Biochemist: A methionine stands out on the target's surface, just after an aspartate and a serine, with the binder's helices lying across it. The target is a carrier domain-containing protein from Actinomycetes, possibly just one domain of it, and the binder is a 77-residue minibinder.

The target sequence is MWDESFGELLRKHLPLLESGDELTPDLSLRDFGLDSMGMVSLLSSLEDMYGVRFVDDALNDDNFATPETLWNALAAMR

The starting binder is SMYELLAVADALRELPARSGDNDGIIEAVNEARRPEKEEFGRGRARATLREEWIHRFFMNWLDELEEALRERRAAQQ

Predicted complex (target, then binder):
Amino acid sequence: MWDESFGELLRKHLPLLESGDELTPDLSLRDFGLDSMGMVSLLSSLEDMYGVRFVDDALNDDNFATPETLWNALAAMR
Amino acid sequence: SMYELLAVADALRELPARSGDNDGIIEAVNEARRPEKEEFGRGRARATLREEWIHRFFMNWLDELEEALRERRAAQQ
């Protein structure tokens, strides 16, 4: 389960996810409005927030598919 | 740098809501595309996977924005 700051950050990058909608672990980030520069912005924000750097294996598009896959990729770098 | 590309994207993202000048905005997109394409081409042999990933996503995003502007222009005619 991800922390509150991670969930808030994701919501900022998901313009199609309404405030009353649940951020579920299998929610498609791309379907809810995460565009190409949104992914770059989200990567930058996560690096700053958690003190990590996305390189090599972490730059897998599958890692940015859902909140759960992104959180697991982030946790593996910590 | 990634932060420079993010700043450029932020500036371009605002333009369609502030202006109906589709051709002017398309020109701004192309003015952003050319220097990035030239700079990346110059350093291509030394680019890391991270740099390539960011470059591809920025260039793709510019293409998507231009397509949307061309569709908006056609709808206004």
């Amino acid at each position: 389960m991800w922390d509150e700051s991670f969930g808030e950050l994701l919501r900022k990058h998901l313009p199609l996810l309404e405030s009353g909608d649940e951020l579920t672990p299998d929610l498609s980030l791309r379907d809810f409005g995460l565009d190409s520069m949104g992914m770059v912005s989200l990567l930058s924000s996560l690096e700053d927030m958690y003190g990590v750097r996305f390189v090599d294996d972490a730059l897998n598009d599958d890692n940015f598919a859902t909140p759960e896959t992104l959180w697991n990729a982030l946790a593996a770098m910590r | 740098s990634m932060y420079e590309l993010l700043a450029v994207a932020d500036a371009l993202r605002e333009l369609p809501a502030r202006s109906g000048d589709n051709d002017g905005i398309i020109e701004a997109v192309n003015e952003a595309r050319r220097p990035e394409k030239e700079e990346f081409g110059r350093g291509r042999a030394r680019a890391t996977l991270r740099e390539e990933w960011i470059h591809r996503f920025f260039m793709n995003w510019l293409d998507e924005l231009e397509e949307a502007l061309r569709e908006r222009r056609a709808a206004q005619q």

Structural biologist: That methionine is the target's M37, and the binder approaches it with helices 1 and 3. Every structure and outcome here is a prediction, with no measured affinity behind it. Each variant is compared with the reference, meaning the best design so far.

Biochemist: Take E38R in the binder's helix 2, where the glutamate has no steady contact with the target. What does reversing its charge do?

Structural biologist: It is expected to hurt badly. The variant has no reliable binding pose, and the contacts don't explain why. The glutamate may support the binder's own fold or charge balance.

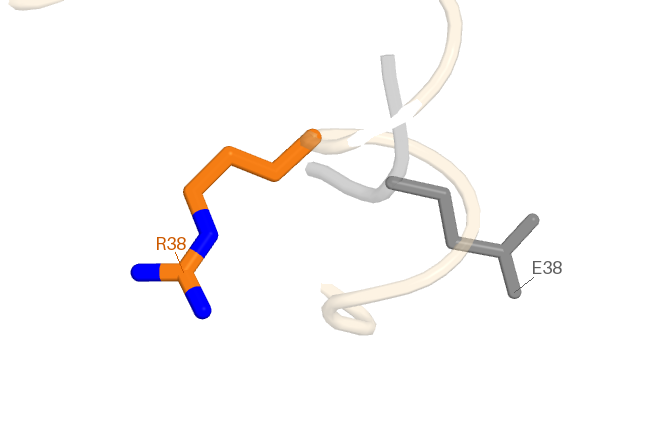
The E38R substitution has no target residue near enough to draw; in all close-ups the old side chain is gray, the new one orange and target residues blue. Dashes in these pictures mark polar contacts in a single prediction; the text goes by what most predictions agree on, which may be fewer bonds.

Biochemist: What about L49R? That leucine in helix 3 only grazes the target's D56 and L59.

Structural biologist: It is predicted to be harmless, though no better than the reference. The arginine rests against both residues and forms a salt bridge with the target's D57. An exposed ion pair competes with water, which may be why it earns nothing. The leucine stays.

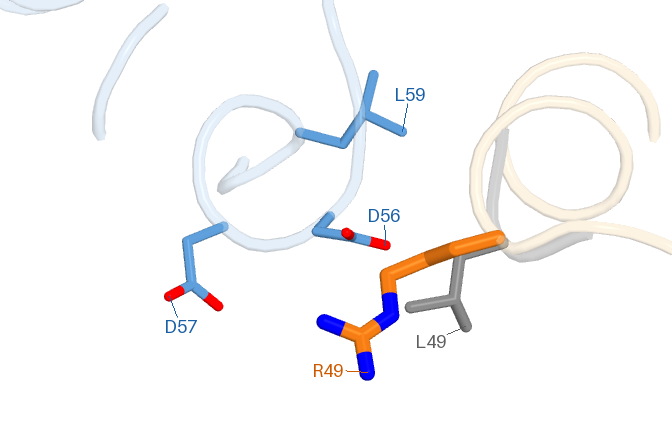
The L49R substitution is shown with target residues D56, D57 and L59.

Biochemist: L15A shortens a leucine in helix 1 that has no lasting contact with the target. How does it fare?

Structural biologist: This one is predicted to be very harmful, and the binder no longer settles into a dependable pose. No target contact accounts for that. Leucines often hold helical bundles together, so alanine may leave a gap within the binder.

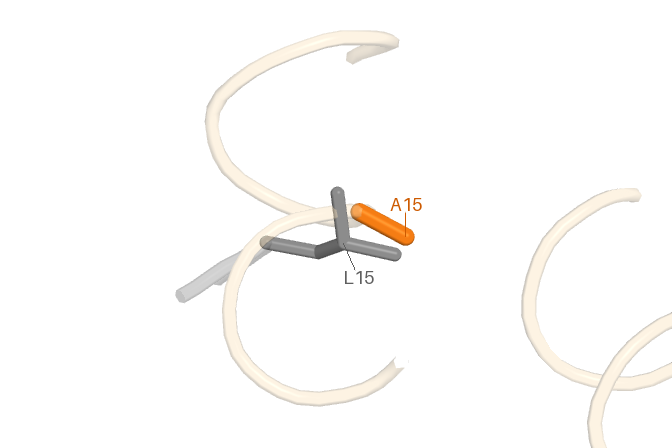
The L15A substitution is shown, with no target residue close enough to include.

Biochemist: Also in helix 1, L6 lies against the target's M37, V40 and S41. What happens with L6I?

Structural biologist: The substitution is expected to help, and the variant becomes the reference. Isoleucine keeps the contacts with V40 and S41 but not the one with M37. It is the same size as leucine and branches nearer the backbone, so the gain probably comes from a shape that suits this patch.

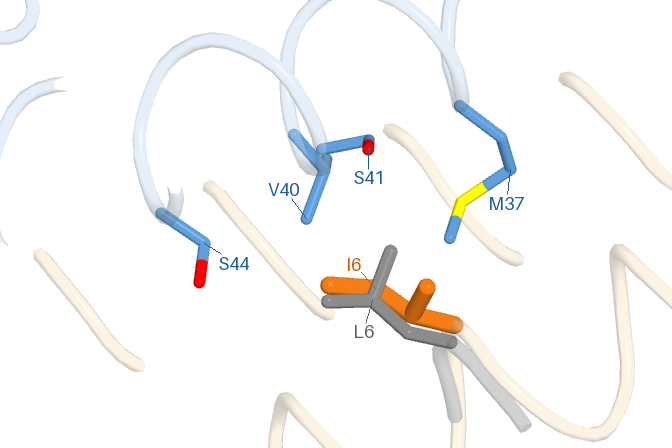
The L6I substitution is shown beside target residues M37, V40, S41 and S44.

Biochemist: With I6 in place, the binder's L49 still just brushes the target's D56 and L59. What does L49R do here?

Structural biologist: On this background it is expected to hurt a great deal. The arginine leans on D56 and hydrogen-bonds to the backbones of D56 and L59, while the binder's W53 loses its own bond to the L59 backbone. The arginine may be disturbing the tryptophan's seating, though that is a tentative account of so large a drop.

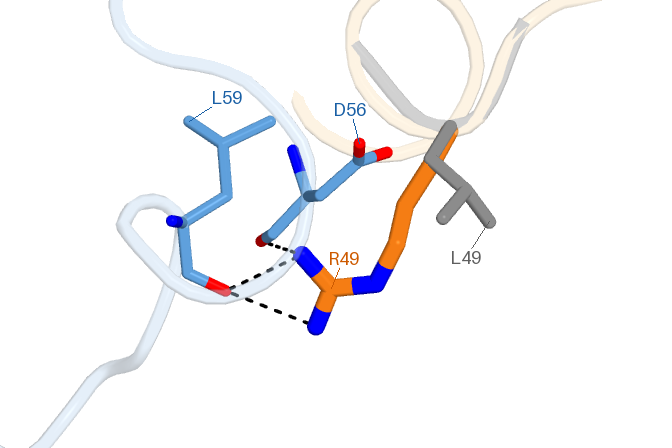
The L49R substitution is shown with the target's D56 and L59.

Biochemist: F57 in helix 3 sits against the target's S36, M39, V40 and D61. How does F57Q compare?

Structural biologist: It is predicted to be very helpful, so the reference is now L6I/F57Q. Glutamine still touches S36 and V40, and it hydrogen-bonds to D61. The binder's W53 gains contact with the target's F64 and loses its bond to the L59 backbone, so that loss alone cannot explain the previous result. The binder's N60 also gives up a hydrogen bond to S36, and its W61 stops resting on that serine.

The likely lesson is that this spot is partly polar. A phenyl ring offers an aspartate no conventional hydrogen bond, whereas an amide can donate one and still pack through its methylene groups.

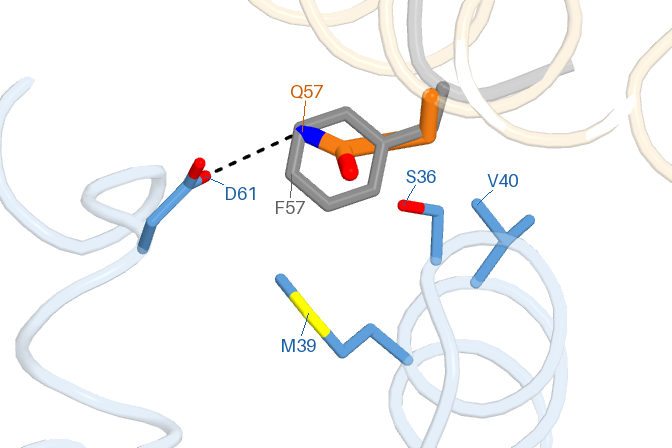
The F57Q substitution is shown among target residues S36, M39, V40 and D61.

Biochemist: L5E puts a charge into helix 1, where the leucine only skims the target's M37. What is the outcome?

Structural biologist: It is expected to hurt severely. Glutamate skims M37 too, while elsewhere the binder's I54 meets the target's V40 and its E64 hydrogen-bonds to S36. Those contacts don't explain the drop. Perhaps a carboxylate is costly beside a hydrophobic patch, or the leucine helps pack the binder itself.

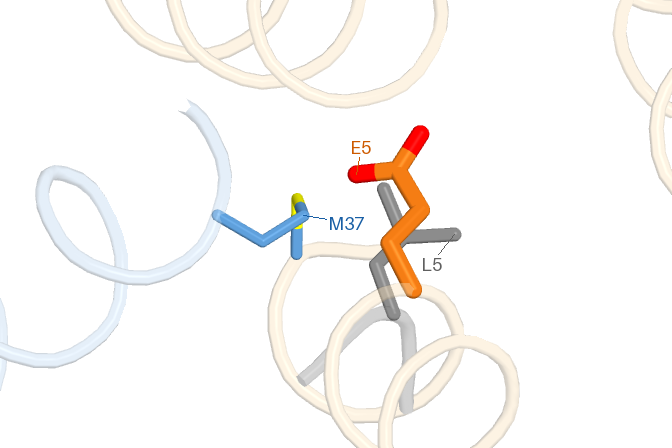
The L5E substitution is shown next to the target's M37.

Biochemist: The binder's I6 rests on the target's V40 and S41. What does I6V do?

Structural biologist: Valine is predicted to be harmful, so isoleucine stays. The shorter side chain makes only glancing contact with the target's M37 and V40. Together with the leucine result, this suggests that the position needs both the early branch and enough length to reach the surface.

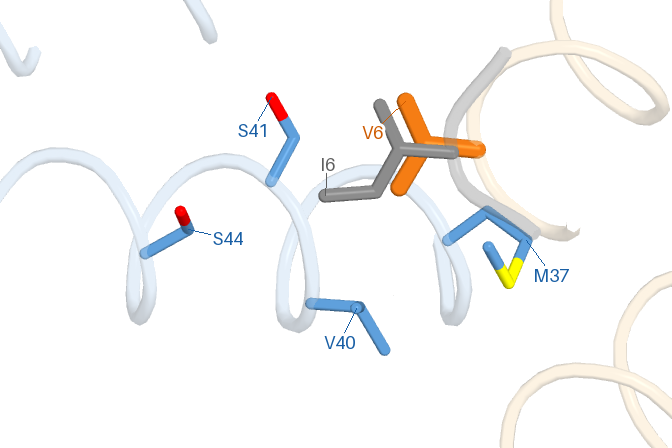
The I6V substitution is shown with target residues M37, V40, S41 and S44.

Biochemist: Further along helix 1, R13 forms a salt bridge with the target's D35. How about R13Y?

Structural biologist: That is expected to hurt substantially. Tyrosine hydrogen-bonds to D35, and the binder's E64 bonds to both the side chain and the backbone of the target's S36. A neutral hydroxyl is probably a poor replacement for the positive charge, and the rigid ring may fit awkwardly.

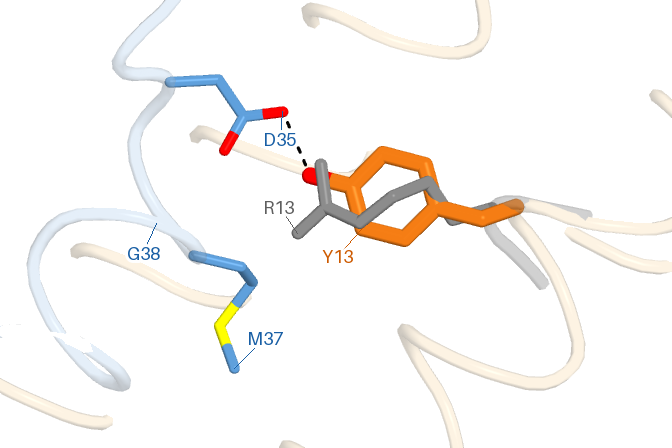
The R13Y substitution is shown near target residues D35, M37 and G38.

Biochemist: F58 in helix 3 presses on the target's M37. What does F58M give?

Structural biologist: A variant in which the substitution is predicted to be very harmful. No trustworthy pose emerges, so there are no new contacts to read. Aromatic rings pair well with methionine, and a flexible chain may be unable to provide the same firm surface.

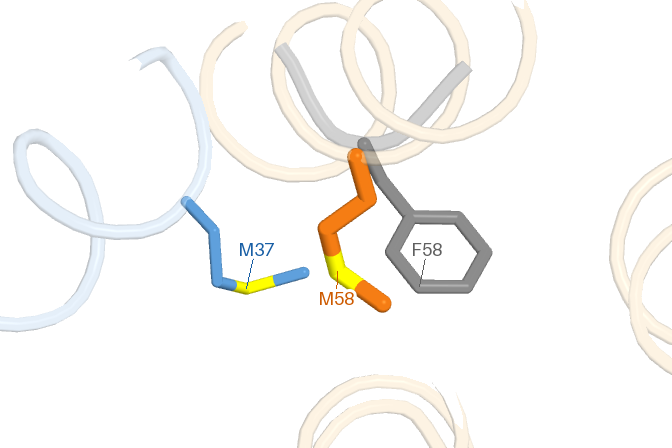
The F58M substitution is shown against the target's M37.

Biochemist: The binder's W61 touches the target's D35 and M37, and it hydrogen-bonds to D35. What about W61F?

Structural biologist: It is expected to help, and it is carried forward, making the reference L6I/F57Q/W61F. Phenylalanine lies against both residues without the hydrogen bond. The binder's I6 regains contact with M37, its I54 meets the target's V40, and its E64 bonds to the backbone of S36. The smaller ring may let both helices settle more closely, outweighing the lost bond.

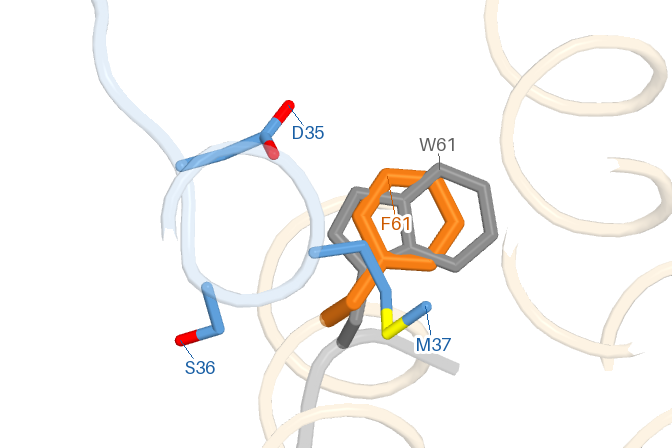
The W61F substitution is shown with target residues D35, S36 and M37.

Biochemist: In this reference, the binder's L49 remains in faint contact with the target's D56 and L59. How does L49R behave now?

Structural biologist: Here it is predicted to be harmless, with no advantage, so it is not kept. The arginine rests on D56. The binder's R56 gains a salt bridge with the target's D61, while its R50 loses contact with L59, and these changes may offset each other. The effect of L49R evidently depends on the background, but it helps in none of these.

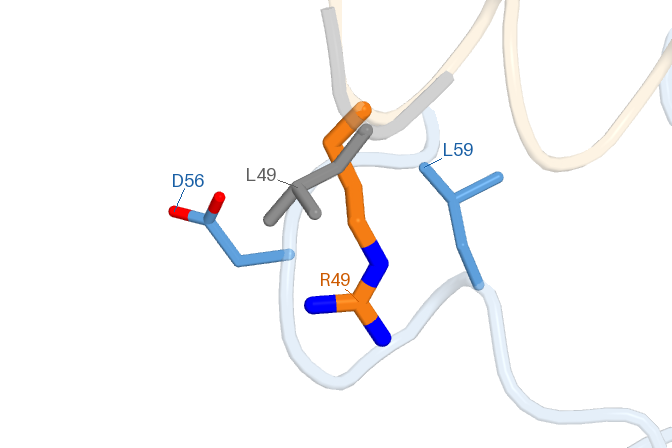
The L49R substitution is shown alongside target residues D56 and L59.

Biochemist: And F58M on this background, where the binder's F58 still lies on the target's M37?

Structural biologist: Once more it is expected to hurt badly. This time there is a pose, with the methionine touching M37, but the binder's I6 loses its contact there. Being hydrophobic seems insufficient at position 58, where the ring may also organize the neighbouring side chains.

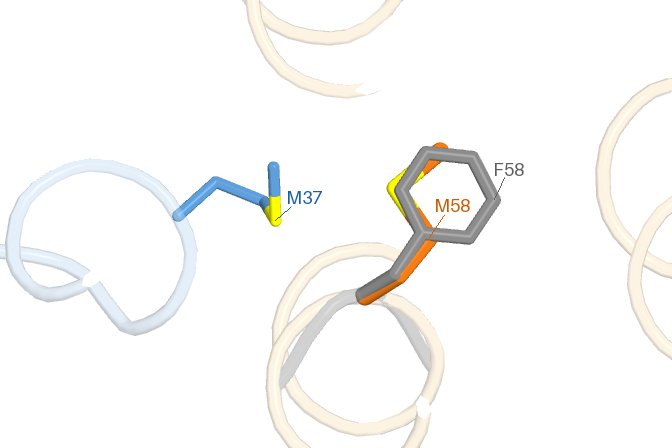
The F58M substitution is shown beside target residue M37.

Biochemist: E71, late in helix 3, makes no consistent contact with the target. What does E71I do?

Structural biologist: It is predicted to be neutral, and the reference stands. Isoleucine doesn't engage the target either, so the position probably lies outside the interface.

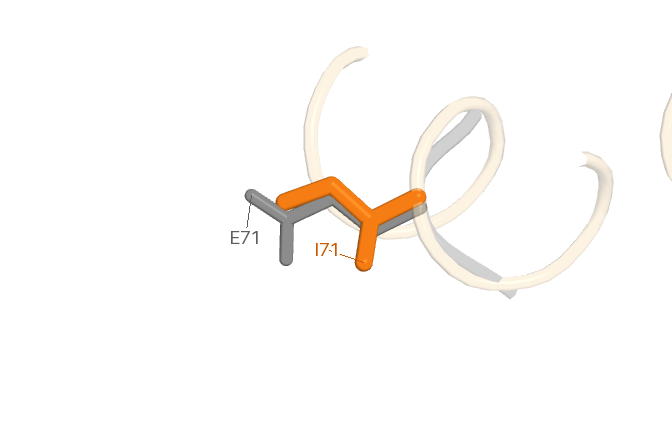
The E71I substitution is shown, with no target residue within drawing range.

Biochemist: One turn earlier, the binder's E67 also has no regular partner on the target. What about E67S?

Structural biologist: That substitution is expected to make little difference and is not adopted. Serine finds no partner, and the binder apparently can spare this charge.

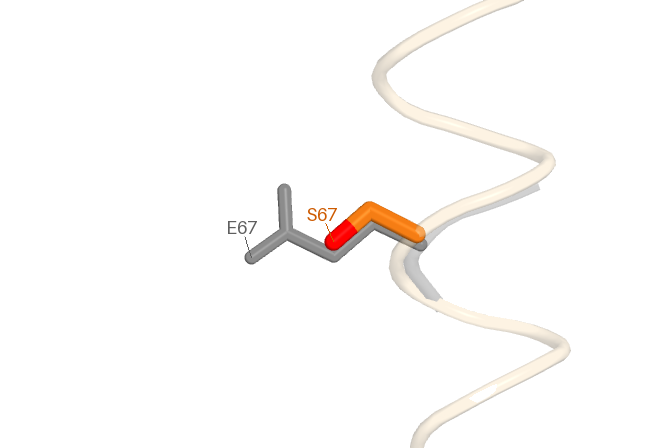
The E67S substitution is shown without target residues, as none is close enough.

Biochemist: The binder's N60 now only brushes the target's S36. How does N60E fare?

Structural biologist: It is predicted to be harmless, without improving on the reference. The glutamate sits near the target's D61, which has the same charge. Water may screen the repulsion, or the side chain may have room to turn away.

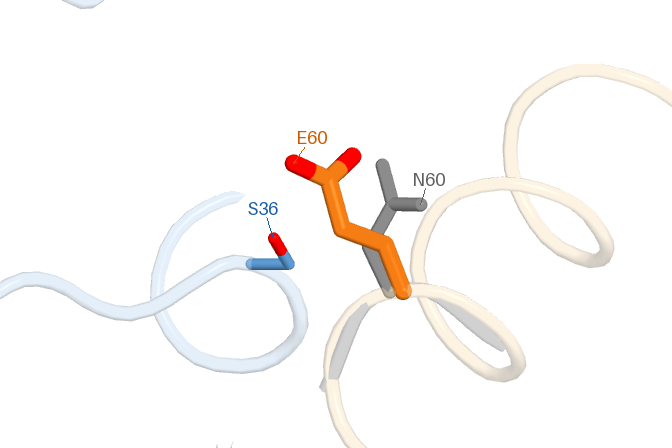
The N60E substitution is shown near the target's S36.

Biochemist: The binder's E64 forms a salt bridge with the target's R30 and hydrogen-bonds to the side chain and backbone of S36. What happens with E64S?

Structural biologist: It is expected neither to help nor to hurt, so E64 stays. Serine holds none of those contacts, and the binder's I6 also slips off the target's M37. Polar bonds at the rim may gain little over bonds to water, however convincing they look in a model.

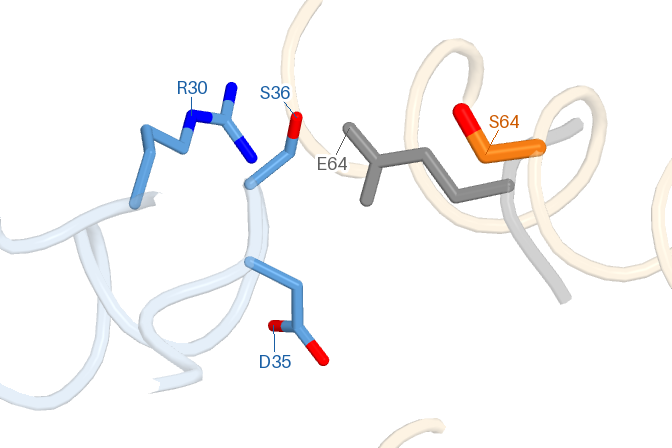
The E64S substitution is shown with target residues R30, D35 and S36.

Biochemist: What about R13A, where the binder's arginine is paired with the target's D35?

Structural biologist: Alanine is predicted to be harmful, though tyrosine costs its own reference more. It makes no steady contact, the binder's I6 loses the target's S41, and the binder's E64 ends up near the negative D35. Both replacements remove the positive charge, which suggests that this salt bridge matters. Tyrosine may add a problem of bulk.

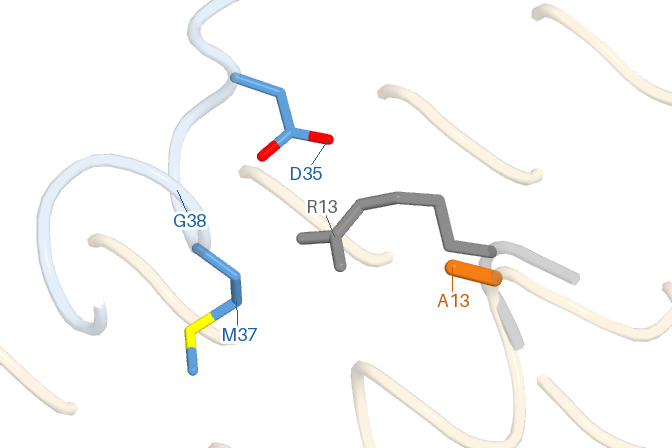
The R13A substitution is shown beside target residues D35, M37 and G38.

Biochemist: The binder's F61 rests on the target's D35 and M37. What does F61Y change?

Structural biologist: The added hydroxyl is predicted to be harmless but brings no gain, so phenylalanine stays. Tyrosine lies against the same residues, suggesting that the six-membered ring is what counts.

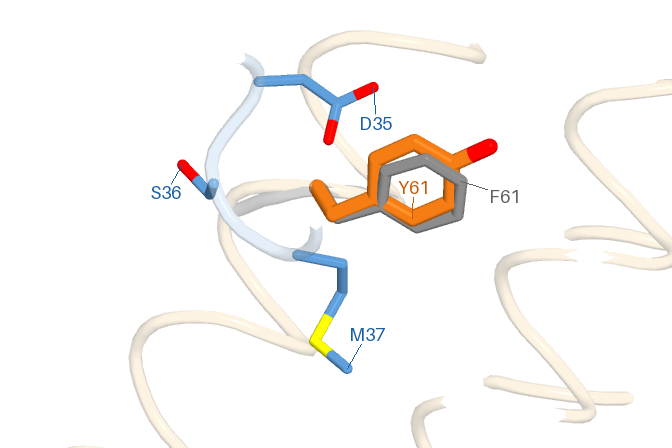
The F61Y substitution is shown among target residues D35, S36 and M37.

Biochemist: Which design comes out best overall?

Structural biologist: L6I/F57Q/W61F, which is predicted to be a large improvement on the start and has a confidently modelled interface.

Its sequence is SMYELIAVADALRELPARSGDNDGIIEAVNEARRPEKEEFGRGRARATLREEWIHRQFMNFLDELEEALRERRAAQQ

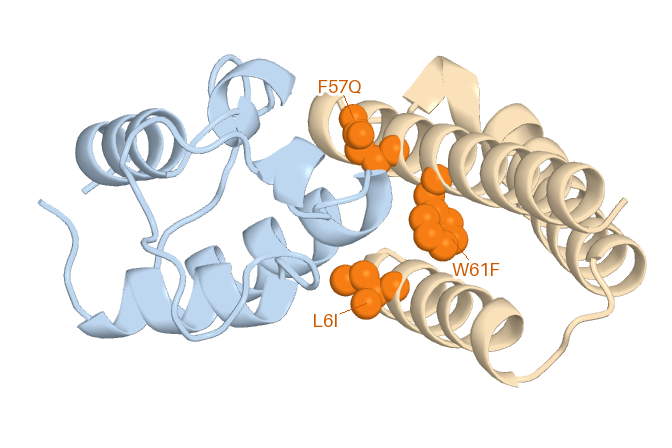
The whole final complex is shown with the target in pale blue, the binder in pale orange and the side chains that differ from the start as orange spheres.

Biochemist: So what does this target want from a binder?

Structural biologist: The predictions favor close hydrophobic packing around the target's M37 and V40, with polar partners for the aspartates nearby. On the binder, that means isoleucine at 6, phenylalanine at 58, and phenylalanine or tyrosine at 61. It also means arginine at 13 for the target's D35 and glutamine at 57 for its D61.

The binder's W53 lies against the target's M39, V40, L43, L59 and F64, and its R50 pairs with E47. The binder's M2, A9 and I54 add further packing. None of these positions is varied, so their importance is inferred from contacts alone.

The predictions argue against valine at 6, methionine at 58, glutamate at 5 and removing the charge at 13, and arginine at 49 is neutral at best. The binder's positions 60, 64, 67 and 71 tolerate the substitutions tried. Its L15 and E38 are best left alone, even though neither steadily touches the target.